# Side-chain changes in a nanobody against a Pseudomonas chlororaphis fimbrial protein

The target was a fimbrial protein from Pseudomonas chlororaphis.

Target sequence: MLGFSFPYLGGDKYYGLDHTFELIKLGDVAGGSFRFPDFSVMTSPDSMMGGFYDQKLNTFTFPTVNVAVSSCHVMGNNVLVKMGRVEAGSFRGQGSVSQDKDFSIDLQCNSGARINLTLDNSRQVNGYPGTIKLTSSGQSATGIGIQVLNASTGNRTPMPLGQPQMIGWAGNGSNSIKLAARYIQVANQVSGGKADGTLTFVLSYQ

Starting nanobody, numbered sequentially along the chain: DVQLQESGGGLVQAGGSLRLSCAASGSIRSIIMIGWWRQAPGKEREFVARILGGINIALADSVKGRFTISIDSAENTLALQMNRLKPEDTAVYYCFAVLNRQYWGQGTQVTVSS

Structure prediction before any mutation:
């Protein structure tokens, strides 16, 4: 209970105060409905009289507040890209690339949002934008990396690693982030072997 | 903007340990990616360790088993515990953070004598 006490001053019997109520976000917010409790402003004309003077002057009522949190969830367990078999001899020098393999990150969104995609840079290949190192093993191919491309338009450009990239507006329901992957030669010589890689990503809201 | 300040660098003998700290000006929990890169003289800056999305940890192959990365939420700092240091770990160590862009600290020198 919030209360204010005003001594009787003679003349006017009005009591007027401005009240401001602020919502303060203290952490992550779950969506849902919330209704604030009512506030009552009470008066006690003189506490010396015994007990009958707490009168309700006003009640502040609040509407139900609906909190909507925009969120998208990646569909399926993992995004798997099948790169196929590529002959080591098909590479013609540093910067030479294999054929693109299109893929998408498929999302289900509960409301529209502007979304950023951030690709992990921990395995980046310096000097080759959008390129990650292969998973290391004794049977891994050498001299190549996996380059990830933005395939949302006809212009296929490498996706920057370790930098948030705005992928645009993701509408309510199903959405796809269109990407492509290819091998790229990053050393003078290429040897055959396993050419698997993994890339971790984060979706964030703008 | 995020401001980053490294501390804890210095001179240490091979086999020794150091603990680097990085103080961040904003809430460290809201940062998409936070971690460490290093640059030895005459070499390109190289990845050391990072925490992605507050929970996903990656370490460079050259430091796995020797270095540990952690966040102290109460002090709003990132830490790098470096054990069994080798002369090849000698470098300037940079704290980095990703929020709306990449942010970098000024670096702290780590020197490992043989």
């Amino acid at each position: 209970m919030l209360g204010f006490s005003f001594p009787y001053l003679g003349g006017d019997k009005y009591y007027g105060l401005d009240h401001t109520f602020e919502l303060i976000k203290l952490g992550d917010v779950a969506g849902g409905s919330f209704r604030f409790p009512d506030f009552s402003v009470m008066t006690s004309p003189d506490s010396m009289m015994g007990g009958f003077y707490d009168q309700k002057l006003n009640t502040f009522t609040f509407p139900t507040v609906n909190v909507a949190v925009s969120s998208c969830h990646v569909m399926g367990n993992n995004v798997l890209v099948k790169m196929g078999r590529v002959e080591a001899g098909s590479f013609r020098g540093q910067g030479s690339v294999s054929q693109d393999k299109d893929f998408s990150i498929d999302l289900q969104c509960n409301s529209g949002a502007r979304i950023n995609l951030t690709l992990d840079n921990s395995r980046q290949v310096n000097g080759y934008p959008g390129t990650i190192k292969l998973t290391s093993s004794g049977q891994s191919a050498t001299g190549i990396g996996i380059q990830v491309l933005n395939a949302s338009t006809g212009n296929r450009t490498p996706m920057p690693l370790g930098q948030p990239q705005m992928i645009g507006w993701a509408g309510n329901g199903s959405n796809s982030i269109k990407l492509a992957a290819r091998y790229i030669q990053v050393a003078n010589q290429v040897s055959g072997g396993k050419a698997d890689g993994t890339l971790t990503f984060v979706l964030s809201y703008q | 903007d995020v401001q980053l300040q490294e501390s804890g660098g210095g001179l240490v003998q091979a086999g020794g340990s150091l603990r680097l700290s990085c103080a961040a000006s904003g809430s460290i929990r809201s940062i998409i990616m936070i971690g460490w890169w290093r640059q030895a003289p005459g070499k390109e800056r190289e990845f050391v360790a990072r925490i992605l999305g507050g929970i996903n940890i990656a370490l460079a192959d050259s430091v796995k088993g020797r270095f540990t990365i952690s966040i102290d939420s109460a002090e709003n700092t990132l830490a790098l515990q470096m054990n069994r240091l080798k002369p090849e770990d000698t470098a300037v160590y940079y704290c980095f953070a990703v929020l709306n862009r990449q942010y970098w600290g000024q670096g702290t020198q780590v020197t490992v004598s043989s």

All structures and effects reported here were computed from a structural model and, though plausible, have not been verified by experiment.

## Step 1: L52M

L52M, in the binder's CDR2, strengthened predicted binding. Leucine had rested against target T200 and V202, and methionine kept these contacts while also reaching T118, D120 and F201. Its longer, unbranched side chain probably adapted better to this largely strand-built surface. The variant became the parent sequence, the best design so far and the basis for the next change and comparison.

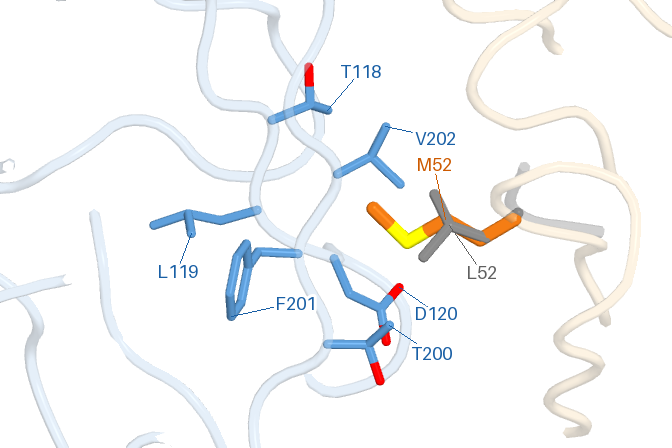
L52M beside target T118, D120 and T200 to V202, with the old side chain gray, the new one orange and target residues blue. Here and below, any dashes link polar atoms that lie close in one sampled model; the description keeps to bonds found in a majority of the models.

## Step 2: I32Y

With I32Y in CDR1, predicted binding was much weaker. Isoleucine had packed against T118 and V202 on the target's strands, whereas the tyrosine variant could not be placed reliably. A compact aliphatic group may suit this patch better than a long, polar-tipped ring. The change was discarded.

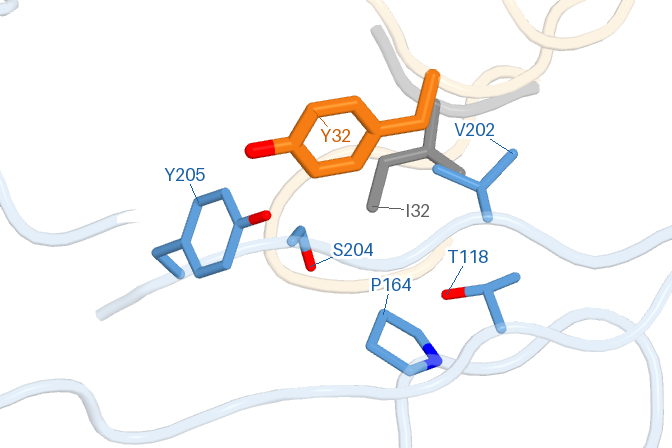
I32Y with target T118, P164, V202, S204 and Y205.

## Step 3: R29S

R29S left predicted binding essentially unchanged. Neither arginine nor serine at this CDR1 position made lasting contact with the target, so the positive charge appeared to contribute little. The parent sequence kept R29.

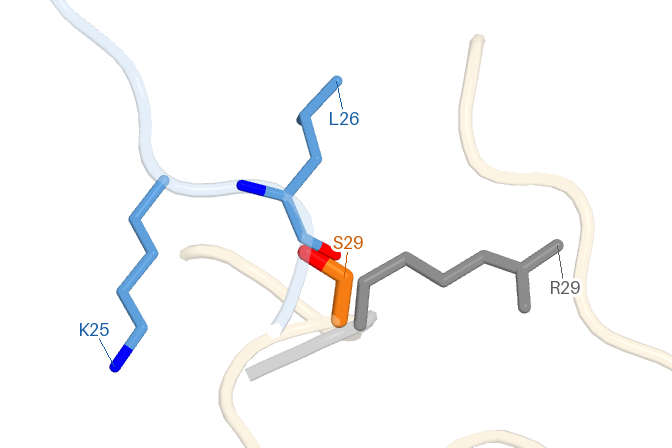
R29S with target K25 and L26.

## Step 4: M52Y

Predicted binding became far weaker with M52Y. Methionine had spanned the target surface from T118 and D120 to T200, F201 and V202, but with tyrosine the model found no convincing arrangement of the complex. Since leucine had also been accommodated, the rigid ring's shape was a likely obstacle. M52 was retained.

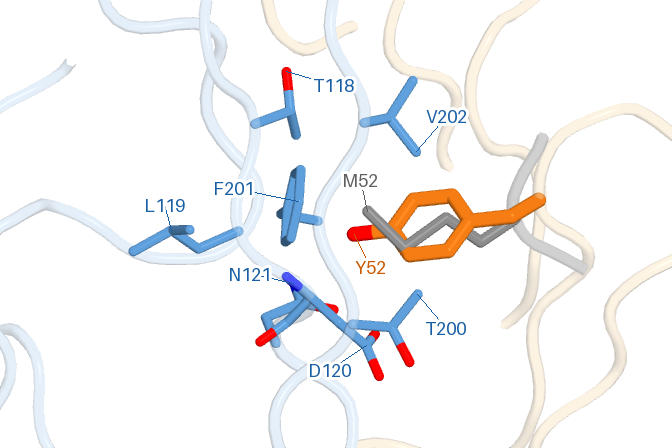
M52Y with target T118 to N121 and T200 to V202.

## Step 5: M33I

The CDR1 change M33I gave stronger predicted binding. Methionine had packed against target N121, while isoleucine only grazed T118, L119, D120, N121 and G162. Meanwhile, binder F96 gained packing against N121. The shorter, branched side chain may have let neighbouring residues settle against this target loop. The parent sequence now carried L52M+M33I.

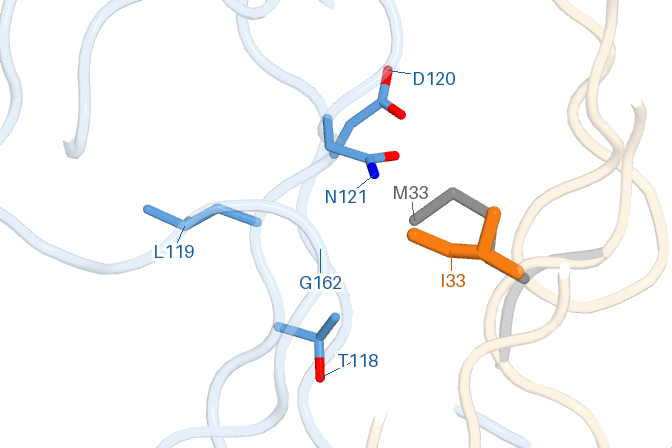
M33I with target T118 to N121 and G162, the old binder laid onto the new pose.

## Step 6: I32Y

Repeated on the new parent sequence, I32Y again made predicted binding much weaker. Tyrosine kept the contact with target V202, and both packed against and hydrogen-bonded to S204. However, it lost T118, as did binder M52. The new hydrogen bond apparently could not compensate for the disturbed packing, and I32 stayed.

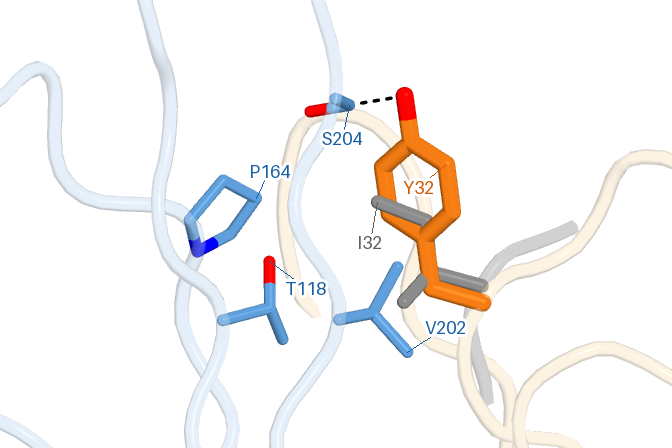
I32Y with target T118, P164, V202 and S204.

## Step 7: S30M

S30M made no appreciable difference to predicted binding. Serine at this CDR1 position had no stable partner on the target, and the longer, more hydrophobic methionine found none either. It was not adopted.

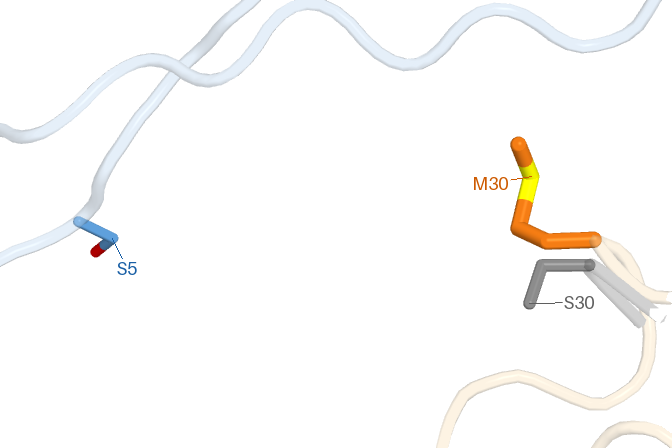
S30M with target S5.

## Step 8: N56D

After N56D in CDR2, predicted binding remained about the same. Asparagine and the similarly sized aspartate each just brushed target T200, suggesting that a negative charge mattered little at this edge of the interface. The parent sequence kept N56.

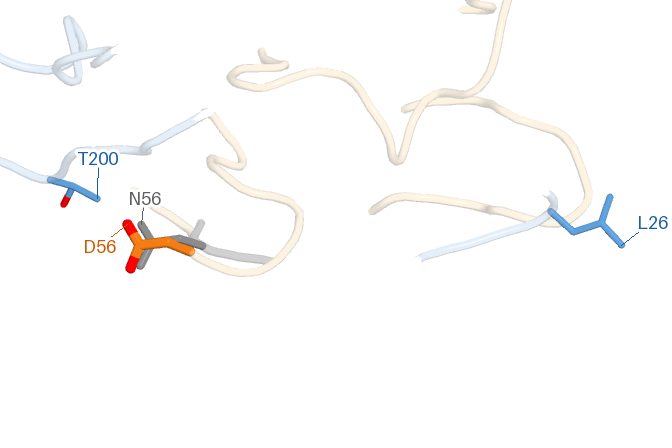
N56D with target L26 and T200.

## Step 9: I33V

I33V weakened predicted binding considerably. Valine, one carbon smaller, maintained none of isoleucine's light contacts with target T118 to N121 and G162. Such faint contacts did not fully explain so large an effect. Given that methionine had also been less favourable, the position seemed to need a closely matched size and shape, and I33 was kept.

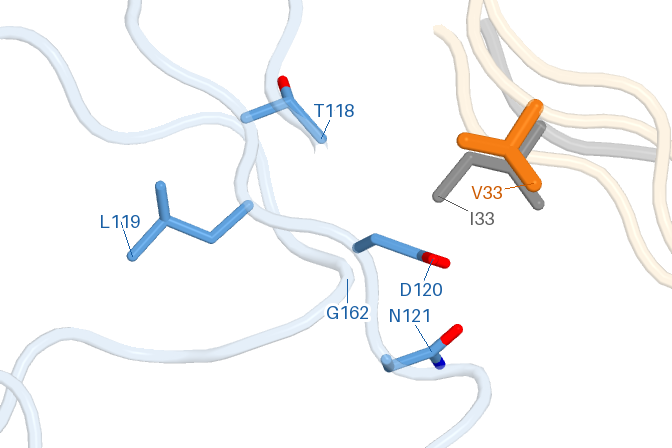
I33V with target T118 to N121 and G162.

## Step 10: S30L

Predicted binding was largely unaffected by S30L. Like serine and methionine, leucine did not engage the target consistently, so its extra hydrophobic surface presumably had nothing to bury against. S30 remained.

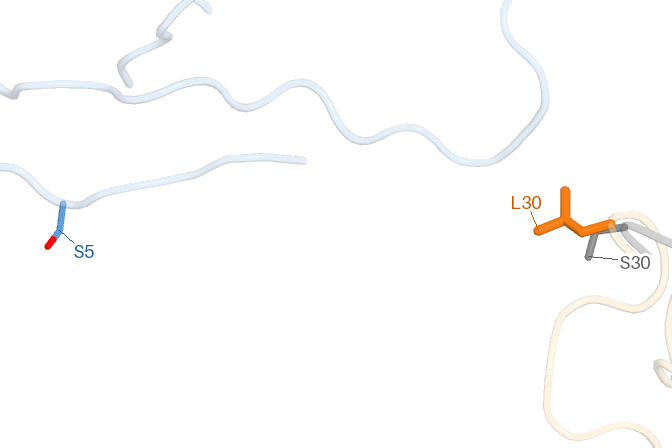
S30L with target S5.

## Step 11: V98Y

The CDR3 change V98Y led to much weaker predicted binding. Valine had sat against G162 and P164 in a target loop, and no dependable binding pose emerged with tyrosine. Glycine allows a small side chain to approach the backbone closely, which may have left too little room for a ring. The change was dropped.

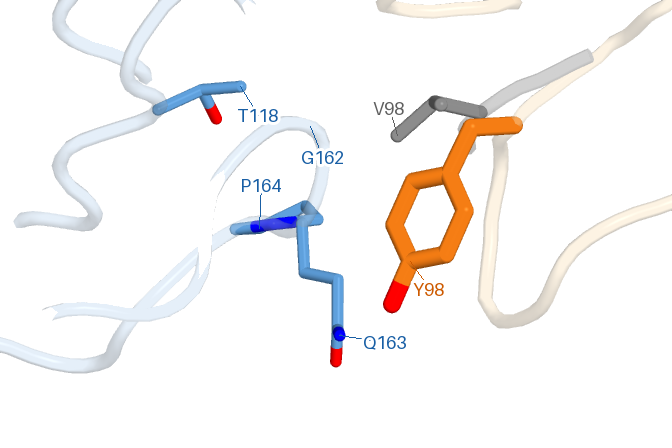
V98Y with target T118 and G162 to P164.

## Step 12: V98L

With V98L, predicted binding was weaker. Leucine preserved the contacts with target G162 and P164 and added Q163. Elsewhere, however, binder W37 lost target Q124 and binder F96 lost target N121. The extra length may have propped the binder away from the N121 loop, so that a local gain cost packing further off. V98 stayed.

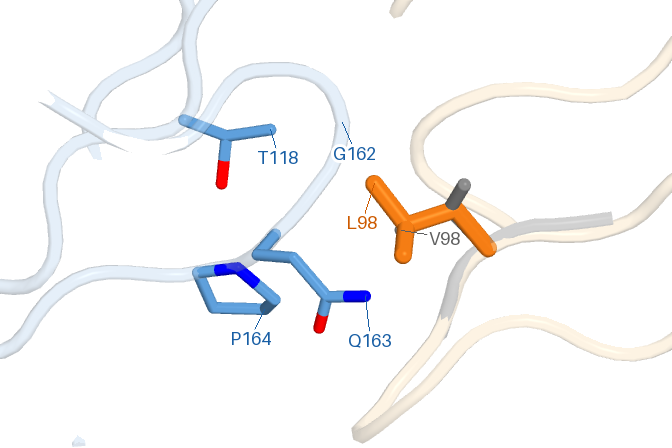
V98L with target T118 and G162 to P164, the old binder laid onto the new pose.

## Step 13: F96Y

F96Y, in CDR3, weakened predicted binding. Phenylalanine had packed against target N121, whereas tyrosine formed a hydrogen bond to it. A hydroxyl must shed water to enter an interface, and the new bond may not have repaid that cost and the altered packing. The parent sequence retained F96.

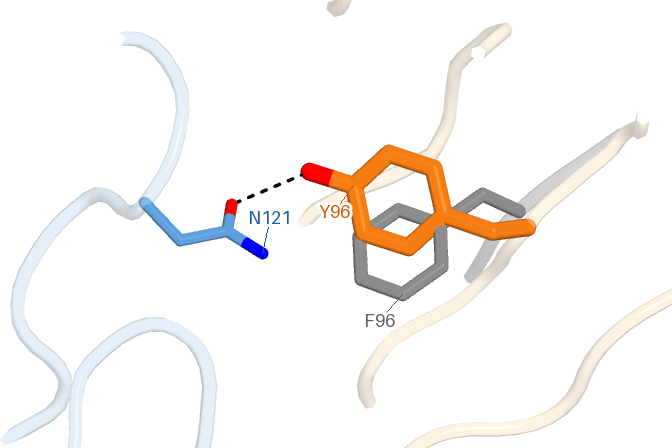
F96Y with target N121.

## Step 14: V98M

Predicted binding was much weaker with V98M. Like leucine, methionine added target Q163 to valine's contacts with G162 and P164, while binder W37 and F96 lost their packing on target Q124 and N121, respectively. The contacts did not show why methionine fared worse than leucine, but every larger residue tried here pointed to limited space. V98 was kept.

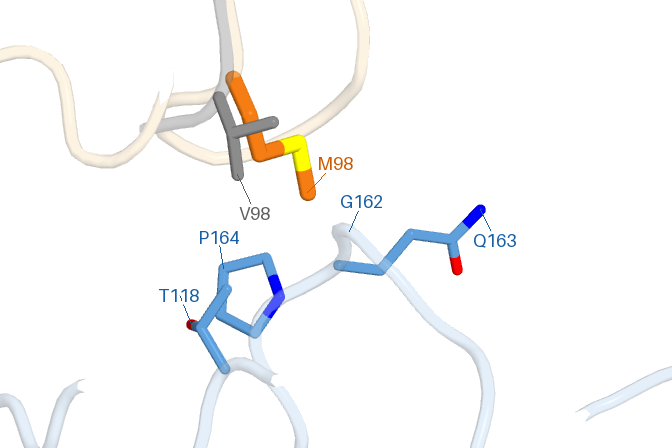
V98M with target T118 and G162 to P164.

## Step 15: Q102M

Q102M in CDR3 produced far weaker predicted binding. Glutamine had both packed against target G162 and hydrogen-bonded to its backbone. Methionine, similar in length but lacking the amide, preserved only the packing. This implicated the hydrogen bond as an important anchor, and Q102 remained.

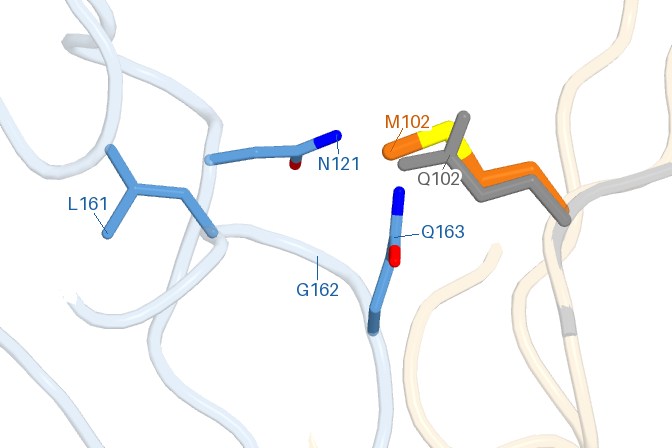
Q102M with target N121 and L161 to Q163.

## Step 16: G53L

The CDR2 change G53L weakened predicted binding. Glycine had made no persistent target contact, whereas leucine packed against V202, and the binder shifted position. Binder R45 gained a backbone hydrogen bond with target N126, but binder M52 lost target T118 and F201. The added bulk probably displaced its neighbour from a better fit, although lost backbone flexibility may also have contributed. The change was not carried forward.

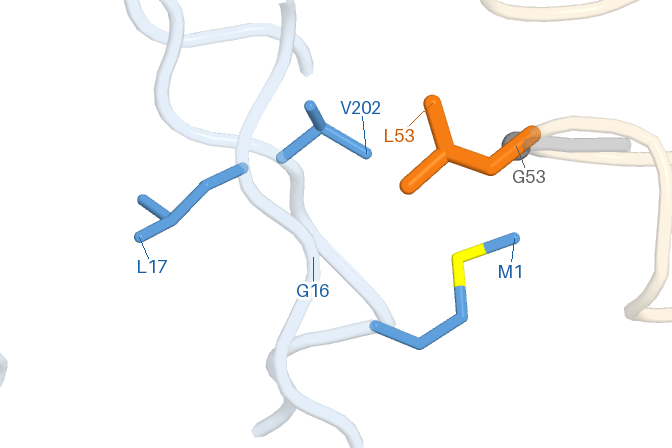
G53L with target M1, G16, L17 and V202, the old binder laid onto the new pose.

## Step 17: R50Y

R50Y, also in CDR2, left predicted binding much weaker. Arginine had formed a salt bridge with target D120, and the tyrosine variant yielded no trustworthy pose. Loss of the charge pair was a likely cause, though this change could not separate it from the effect of introducing a ring. R50 was retained.

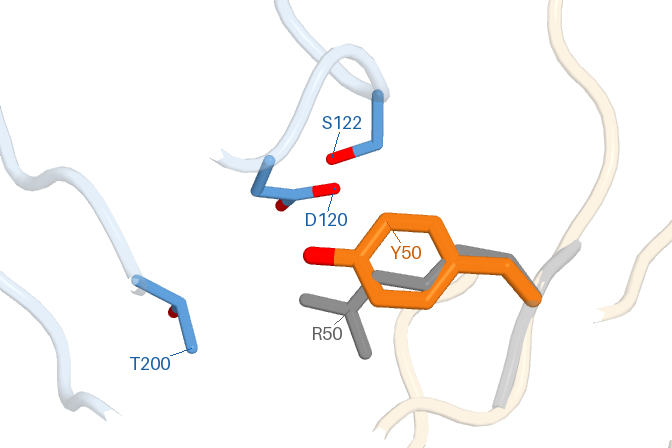
R50Y with target D120, S122 and T200, the variant laid onto the earlier design's pose.

## The final sequence

The best design carried L52M+M33I. Its predicted binding was much stronger than that of the starting nanobody, and its interface was modelled with confidence.

Final nanobody: DVQLQESGGGLVQAGGSLRLSCAASGSIRSIIIIGWWRQAPGKEREFVARIMGGINIALADSVKGRFTISIDSAENTLALQMNRLKPEDTAVYYCFAVLNRQYWGQGTQVTVSS

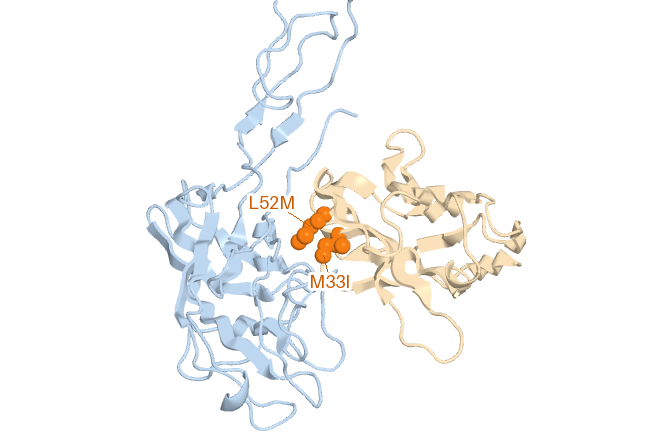
The whole final complex, with the target pale blue, the binder pale orange and the side chains that differ from the start shown as orange spheres.

## What the target wants from a binder

On the target's strands, the predictions favoured closely fitted, non-aromatic hydrophobic side chains: a compact isoleucine at binder position 32 against T118 and V202, and a flexible methionine at 52 reaching from T118 to F201 and V202. Isoleucine suited position 33 better than either methionine or valine.

Against the target's loops, they favoured a small valine at binder position 98 on G162 and P164, and phenylalanine at 96 on N121. The polar anchors were binder R50, pairing its charge with target D120, and binder Q102, offering an amide to the backbone of target G162. In the framework, W37 packed against target N121 and Q124, F47 packed against S122, and E44 hydrogen-bonded to N126, although these binder residues were never varied.

The changes tried at binder positions 29, 30 and 56 offered no predicted benefit. The predictions argued against tyrosine at 32, 50, 52, 96 and 98, against added bulk at 53 and 98, and against removing either polar anchor. Above all, they disfavoured gaining a new contact at the expense of established packing elsewhere in the interface.